Redesigning a nanobody against a DUF6894 family protein

The target was a DUF6894 family protein from Alphaproteobacteria, possibly a single domain of it: MPRFFMHLVDGVDRILDPEGVEMPREAVEGYALRCARDCIAGDVRRGDIDFSYRIEVRDEADRLVHRLEFKDAVTIMTAPRVRPGTASSRSG

The starting design was a 125-residue nanobody: QVQLQESGGGLVQAGGSLRLSCAASGRTVSKRPMGWFRQAPGKEREFVATIYSISGSSYYTDSVKGRFTISRDNAKNTVYLQMNSLKPDDTAVYYCAATGRGVSTLTSASDVDYWGQGTQVTVSS

Co-folded model of the target and the binder:
């Protein structure tokens, strides 16, 4: 099973994944997304959102396999939505 | 400001199990490695295990591999050490440890910025 290292990088620190995690290559992107969302959820519980982080996934040869910016891990919705008219749902 | 509180220590027979907990309070850096060290009587504080909060990856000193499992609940800011197949040589005060800012690893006592007060584990033969 290949091993991948999920390093966390921000504007101040580089936090290295010292052991890595064994997984099939096709699981890497989904796993990185989960890791990023867990971090963001923790930040939200503390009252902030910090998109300055990214996860850099590297293989055992230290080659960059995947990069995930935290801002790309979630969707921010701030504008009110306008519902479609209810008359069409009733006539249909 | 940052406080680490260990619990779960005690007296257990060889071959038995214990589960240690370390609750972090205050402004703990939730993305930093956390881990466990131990100090036996007359010995230096030695590395036991660490967990990387982002991926959940972990690594262990050789003498505990296969017997101890470290885990982390990021929502509770709590780290656990499940200790199975305990041996008398595992008798020590177990300390929770965490790093501060900078490039972070947690495999030496010199890497540690925050220590807990320790919890005694005693394994009888």
């Amino acid at each position: 099973m290949p091993r991948f290292f999920m390093h966390l990088v921000d504007g101040v620190d580089r936090i290295l994944d010292p052991e890595g995690v064994e997984m099939p290559r096709e699981a890497v992107e989904g796993y990185a997304l989960r890791c990023a969302r867990d971090c963001i959820a923790g930040d939200v519980r503390r009252g902030d959102i910090d998109f300055s982080y990214r996860i850099e996934v590297r293989d055992e040869a230290d080659r960059l396999v995947h990069r995930l910016e935290f801002k790309d891990a979630v969707t921010i919705m701030t504008a009110p939505r306008v519902r479609p008219g209810t008359a069409s749902s009733r006539s249909g | 400001q940052v406080q680490l509180q260990e619990s779960g220590g005690g007296l257990v027979q060889a071959g038995g199990s214990l589960r240690l907990s370390c609750a972090a309070s205050g402004r703990t850096v939730s993305k930093r490695p956390m881990g466990w060290f131990r100090q036996a009587p007359g010995k230096e504080r030695e590395f036991v295990a660490t967990i990387y909060s982002i991926s959940g990856s972990s690594y262990y000193t050789d003498s505990v591999k296969g017997r101890f499992t470290i885990s982390r609940d990021n929502a509770k800011n709590t780290v656990y050490l499940q200790m199975n197949s305990l041996k008398p040589d595992d008798t020590a005060v177990y300390y929770c440890a965490a790093t501060g800012r900078g490039v972070s690893t947690l495999t030496s006592a010199s890497d540690v910025d925050y220590w807990g007060q320790g919890t005694q584990v005693t394994v009888s033969s």

The model could not place this nanobody on the target with confidence, so there was no reliable interface to begin from. All structures and binding effects here are a structure prediction model's estimates, and none was measured. Residues are numbered sequentially along each chain, without an antibody numbering scheme.

1. The predicted binding call for S30R with L106I was a gain. A confident pose appeared, in which the binder's CDR1 Arg30 formed salt bridges with the target's Asp43 and Asp48 and lay against its Arg46, despite their like charges. Ile106, in CDR3, made no consistent contact. Arginine plausibly suited the acidic patch, but the replacements arrived together, so neither could take sole credit. Both were carried forward as the running best.

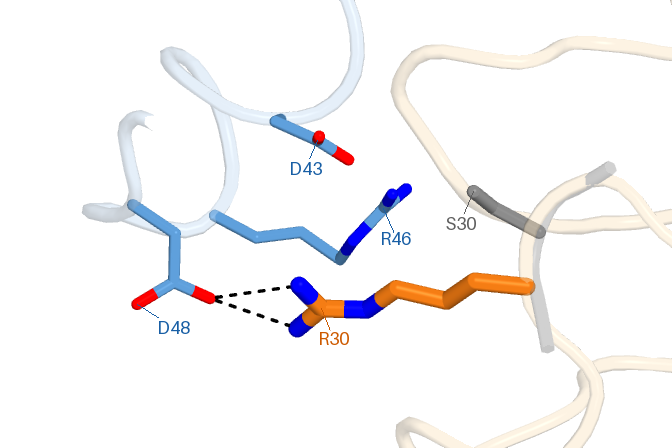
S30R near the target's Asp43, Arg46 and Asp48, with the old binder overlaid on the new pose, the old side chain gray, the new one orange and target residues blue. Dashes in these pictures mark polar contacts in a single prediction; a bond that most other predictions lack is treated as absent in the text.

2. The modelled binding outcome for S57H, compared with the running best, was a loss. Ser57, in CDR2, had rested against the target's Glu19, and with histidine the pose became uncertain. The ring may have been too bulky to sit beside this target loop.

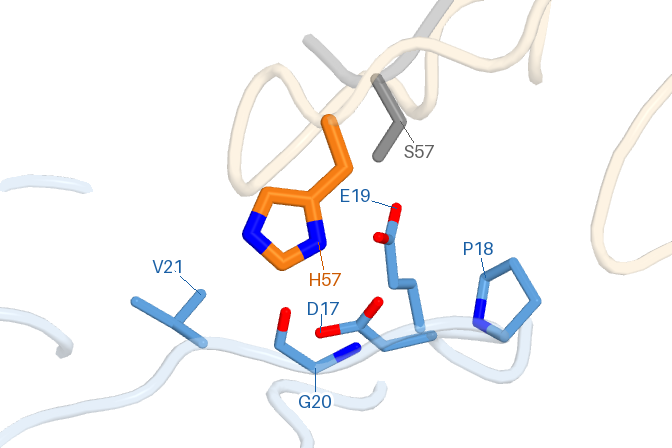
S57H beside the target loop from Asp17 to Val21.

3. The G100Q mutant, set against the running best, was a weaker predicted binder. CDR3's Gly100 had no lasting contact with the target, yet glutamine left the model unsure of the pose. The contacts did not explain this, though the loop may need glycine's flexibility or small size.

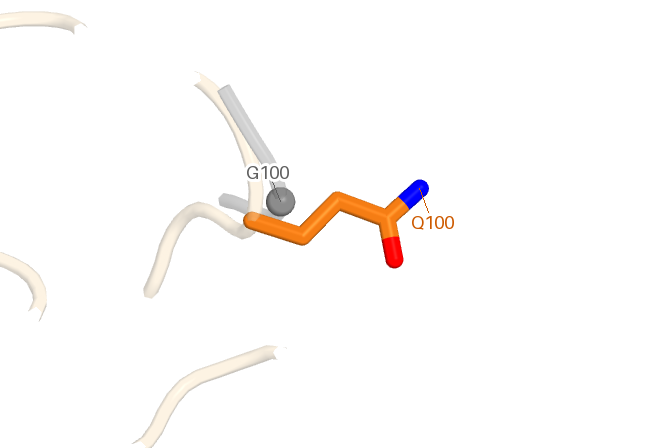
G100Q, with no target residue close enough to draw.

4. Given S57T and Y59F, the model expected essentially unaltered binding. In CDR2, Thr57 kept serine's contact with the target's Glu19 and added Pro18, while Phe59 traded tyrosine's faint touch on Glu19 for packing against Pro18. These conservative replacements seemed tolerated together, but brought no advantage and were not kept.

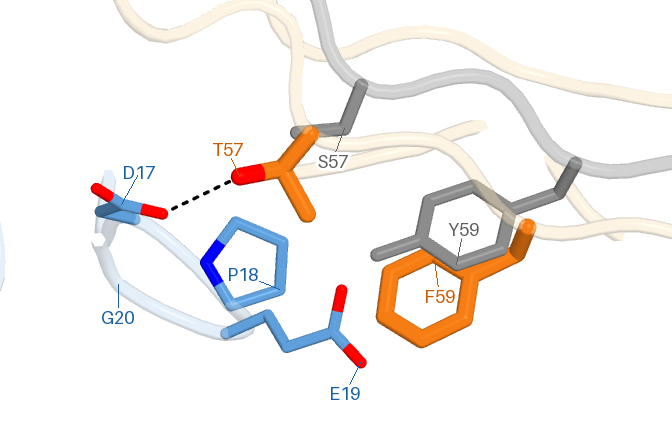
S57T and Y59F beside the target's Asp17, Pro18, Glu19 and Gly20.

5. Y52M and G100V on the binder sent predicted binding far below the running best. CDR2's Tyr52 had hydrogen-bonded to the backbone of the target's Met6 and lain along Ile15 through Pro18, while Gly100 had no regular partner. The mutant could not be placed reliably. Methionine lacks tyrosine's ring and hydroxyl, but replacing Gly100 had already been unfavorable, so either could have contributed.

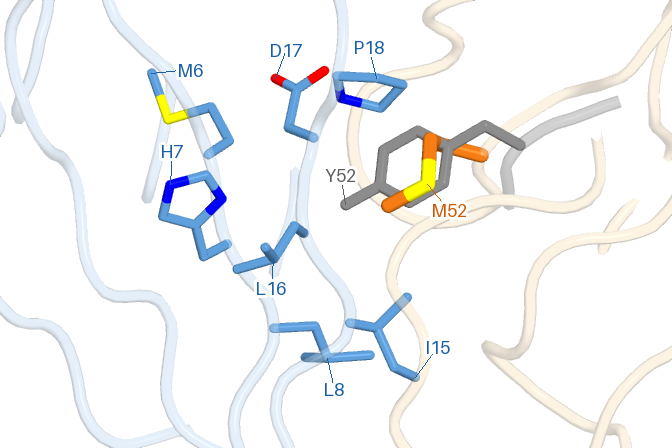
Y52M among the target's Met6 to Leu8 and Ile15 to Pro18.

6. The computed binding call for R30D was a loss. The binder's Arg30 had paired with the target's Asp43 and Asp48, and with aspartate no dependable pose remained. Putting a negative charge beside those carboxylates probably turned attraction into repulsion.

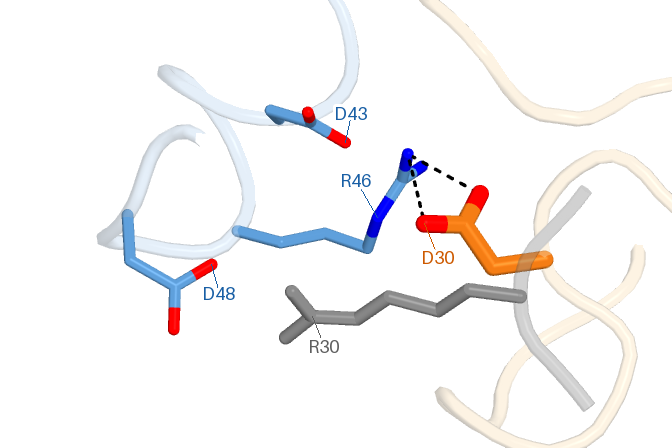
R30D near the target's Asp43, Arg46 and Asp48.

7. For S53A, the predicted outcome against the running best was a gain. Ser53, in CDR2, had no steady partner, whereas alanine just brushed the target's Leu8. Next door, the binder's Ile54 shifted its packing from the target's Cys35 to Cys39. Removing a hydroxyl may have suited these nonpolar surroundings, although the new contact was slight. S53A joined the running best.

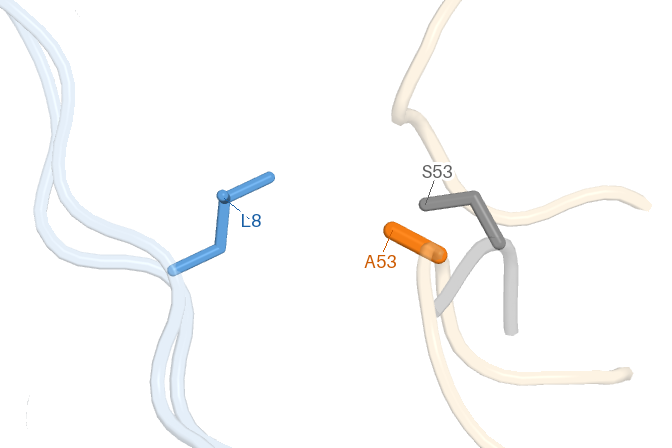
S53A beside the target's Leu8.

8. The R30S mutant was modelled as a weaker binder than the running best. Restoring the original serine removed the salt bridges to the target's Asp43 and Asp48, leaving only glancing contact with Asp43 and Arg46. The binder's Ser104 also lost its hydrogen bond to the target's Leu16 backbone. New packing by the binder's Lys31 and Pro33 apparently did not compensate in this background.

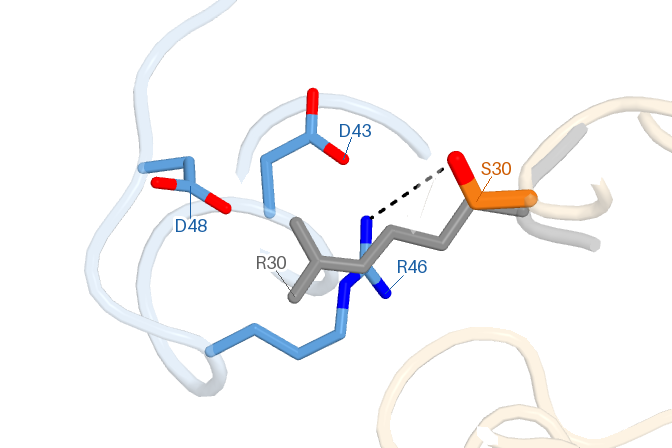
R30S near the target's Asp43, Arg46 and Asp48.

9. Given S58A and T99A, the model expected greatly diminished binding. CDR2 position 58 only grazed the target's Glu19 before and after, and CDR3 position 99 had no consistent contact either way, so the replaced residues' contacts explained little. Elsewhere, alongside some new contacts, the binder's Ser57 lost its packing on the target's Pro18, and Ser104 lost its bond to the target's Leu16. The loops may have shifted.

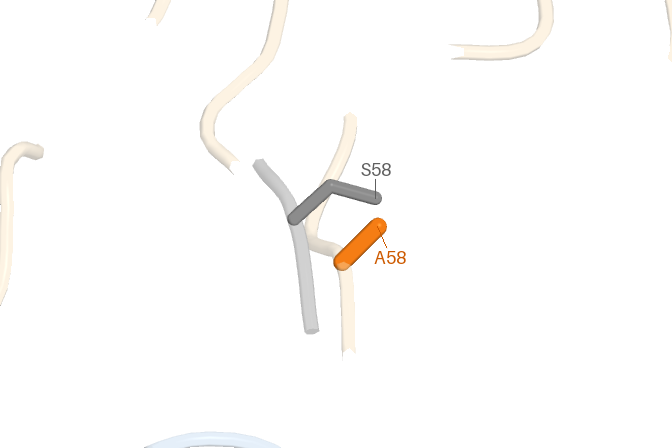
S58A, with no target residue within drawing range.

10. R30S and T99A on the binder raised predicted binding above the running best. Ser30 gave up arginine's salt bridges but now hydrogen-bonded to the target's Arg46, while Ala99 still had no steady contact. The binder's Pro33 gained packing on the target's Ile15, and its framework Ala75 on Asp38, though its Arg32 lost a salt bridge to Asp13. Since R30S alone had been a loss, T99A made the difference in this setting, perhaps by changing how the loops sat. Both replacements were kept, even though each had appeared in a losing mutant.

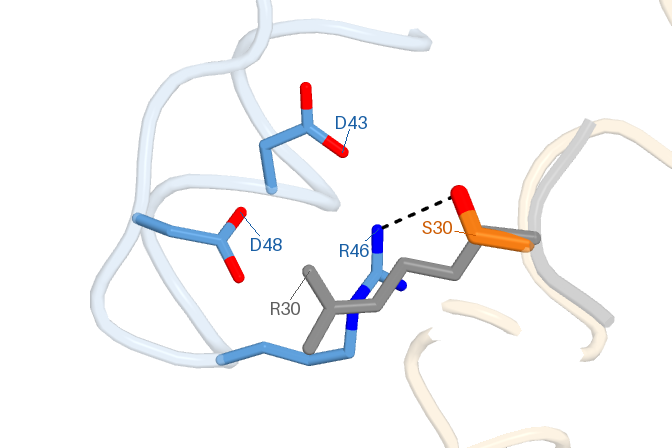
R30S with the target's Asp43, Arg46 and Asp48.

11. The predicted binding call for Y59M with V103F was a large loss. Tyr59 had by now been resting on the target's Pro18, and methionine met Glu19 instead. In CDR3, Phe103 only skimmed the target's Ile15, as valine had. Contacts also rearranged in CDR1, where Lys31 left the target's Cys39 and Pro33 left Ile15. Losing an aromatic ring against proline may have mattered, but the replacements were not tested separately.

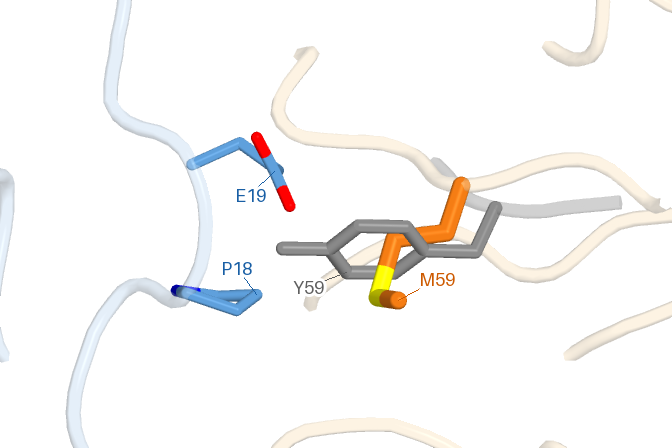
Y59M beside the target's Pro18 and Glu19.

12. The computed outcome for G56P, relative to the running best, was a gain. CDR2's Gly56 had lightly touched the target's Tyr31, and proline made similarly light contact with both Tyr31 and Val21. The binder's Ser57 picked up packing on the target's Glu19, while Ile54 lost Cys39. With so little new contact, proline may have helped mainly by stiffening the loop in a suitable shape. It was carried forward.

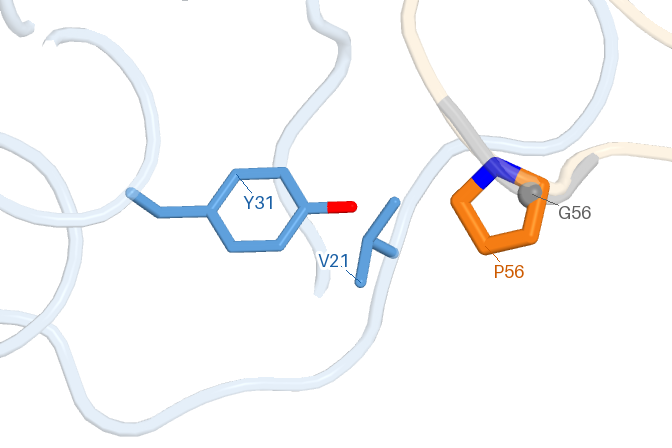
G56P near the target's Val21 and Tyr31.

13. The G102A and S104G mutant was predicted to bind far more weakly than the running best. In CDR3, Gly102 had sat lightly against the target's Asp13 and Arg14, while Ser104 packed on Leu16 and hydrogen-bonded to its backbone. Afterward, the model could not settle on a pose. Losing serine's side chain, restricting the glycine position, or both could have been responsible.

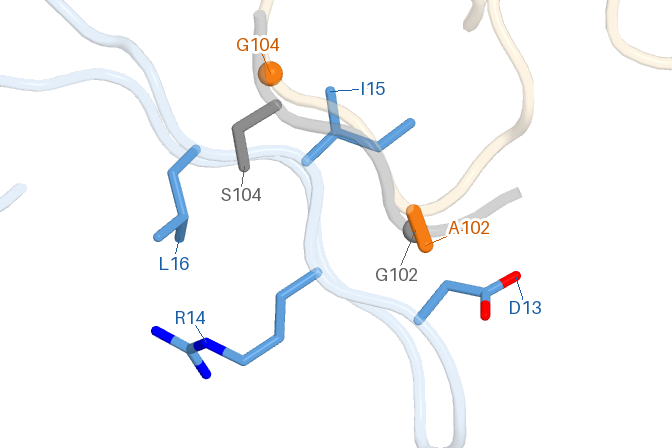
G102A and S104G along the target's Asp13 to Leu16.

14. Given S55V, the model expected sharply diminished binding. Ser55, in CDR2, had hydrogen-bonded to the target's Asp17, whereas valine packed against Met6, Val21 and Tyr31. The binder's Ser57 also came away from the target's Glu19, and its Arg27 lost packing on Asp48. The added hydrophobic contact apparently could not make up for leaving the aspartate without this polar partner.

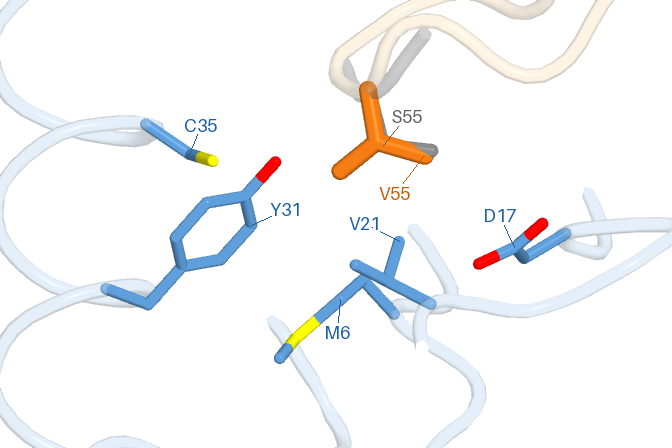
S55V among the target's Met6, Asp17, Val21, Tyr31 and Cys35.

15. P33W on the binder took predicted binding far below the running best. CDR1's Pro33 had nestled against the target's Ile15, but tryptophan met Pro18 instead. The binder's Ser30 switched its hydrogen bond from the target's Arg46 to Asp43, and Lys31 lost its packing on Cys39 and Phe70. The much larger side chain probably displaced CDR1.

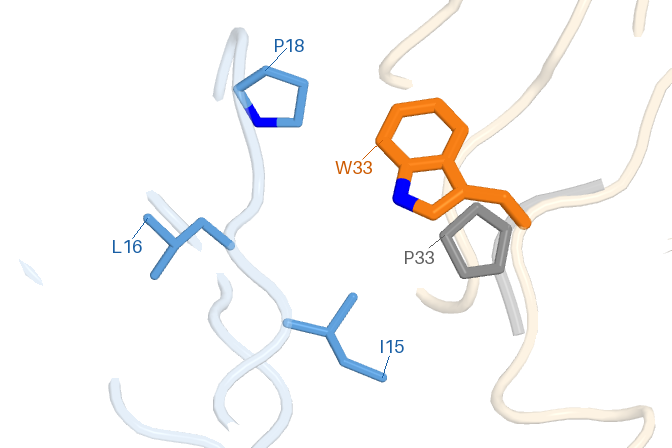
P33W near the target's Ile15, Leu16 and Pro18.

16. The modelled binding call for Y52W with G102D was a large loss. Trp52 still lay along the target's Ile15 through Pro18, but lost tyrosine's packing on Met6 and its hydrogen bonds to the backbone of Met6, Leu8, Ile15 and Asp17. Asp102 turned glycine's light touch into a hydrogen bond with the target's Arg14 backbone. The missing tyrosine hydroxyl was a plausible cause, though G102D could have contributed.

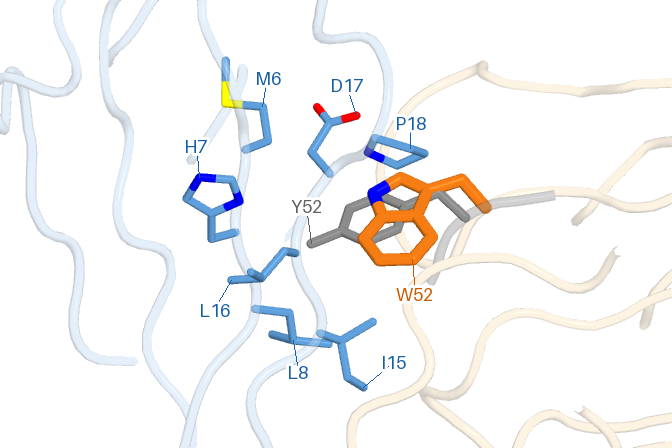
Y52W among the target's Met6 to Leu8 and Ile15 to Pro18.

The best design overall was mutant 12, which carried S53A, G56P, T99A and L106I, with position 30 back to serine. It had a confident interface and far better predicted binding than the start: QVQLQESGGGLVQAGGSLRLSCAASGRTVSKRPMGWFRQAPGKEREFVATIYAISPSSYYTDSVKGRFTISRDNAKNTVYLQMNSLKPDDTAVYYCAAAGRGVSTITSASDVDYWGQGTQVTVSS

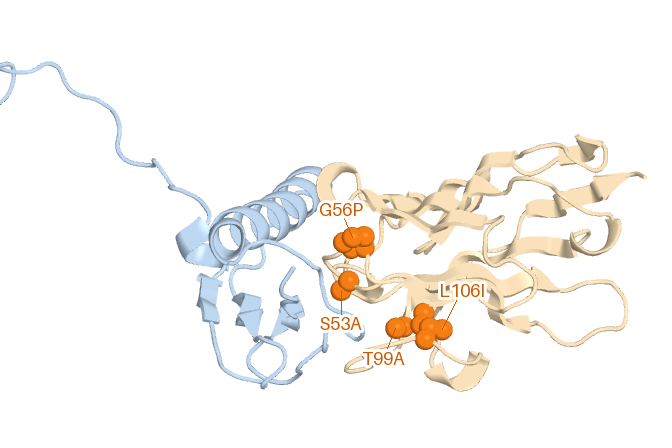
The final complex, with the target pale blue, the binder pale orange and side chains that differ from the start as orange spheres.

The predictions favored a binder that covered the target's Ile15 to Glu19 loop and the neighboring strand at Met6 and Leu8. On the binder, that meant Tyr52 offering a ring and a hydroxyl, hydrophobic Ile54 against the strand, and compact Pro33 against Ile15. Small hydroxyl side chains suited the loop, with Ser55 and Ser57 bonding to the target's Asp17 and Ser104 to its Leu16 backbone. Alanine at binder position 53 and proline at 56 helped with little direct contact, as did alanine at 99 when paired with Ser30.

Around that core, the binder's Arg27, Lys31 and Arg101 supplied positive charge to the target's Asp48, Asp43 and Asp13, respectively. Its framework Asn74, Ala75 and Asn77 met the target helix around Asp38 to Gly42. Position 30 favored arginine or serine, depending on the rest of the binder.

The predictions argued against a negative charge at binder position 30, bulky rings at 33 or 57, valine in place of Ser55, and replacing Gly100. Changes to Tyr52, Ser58, Gly102, Val103 and Ser104, along with methionine at 59, also fared poorly, but only in paired replacements, which left their individual effects uncertain.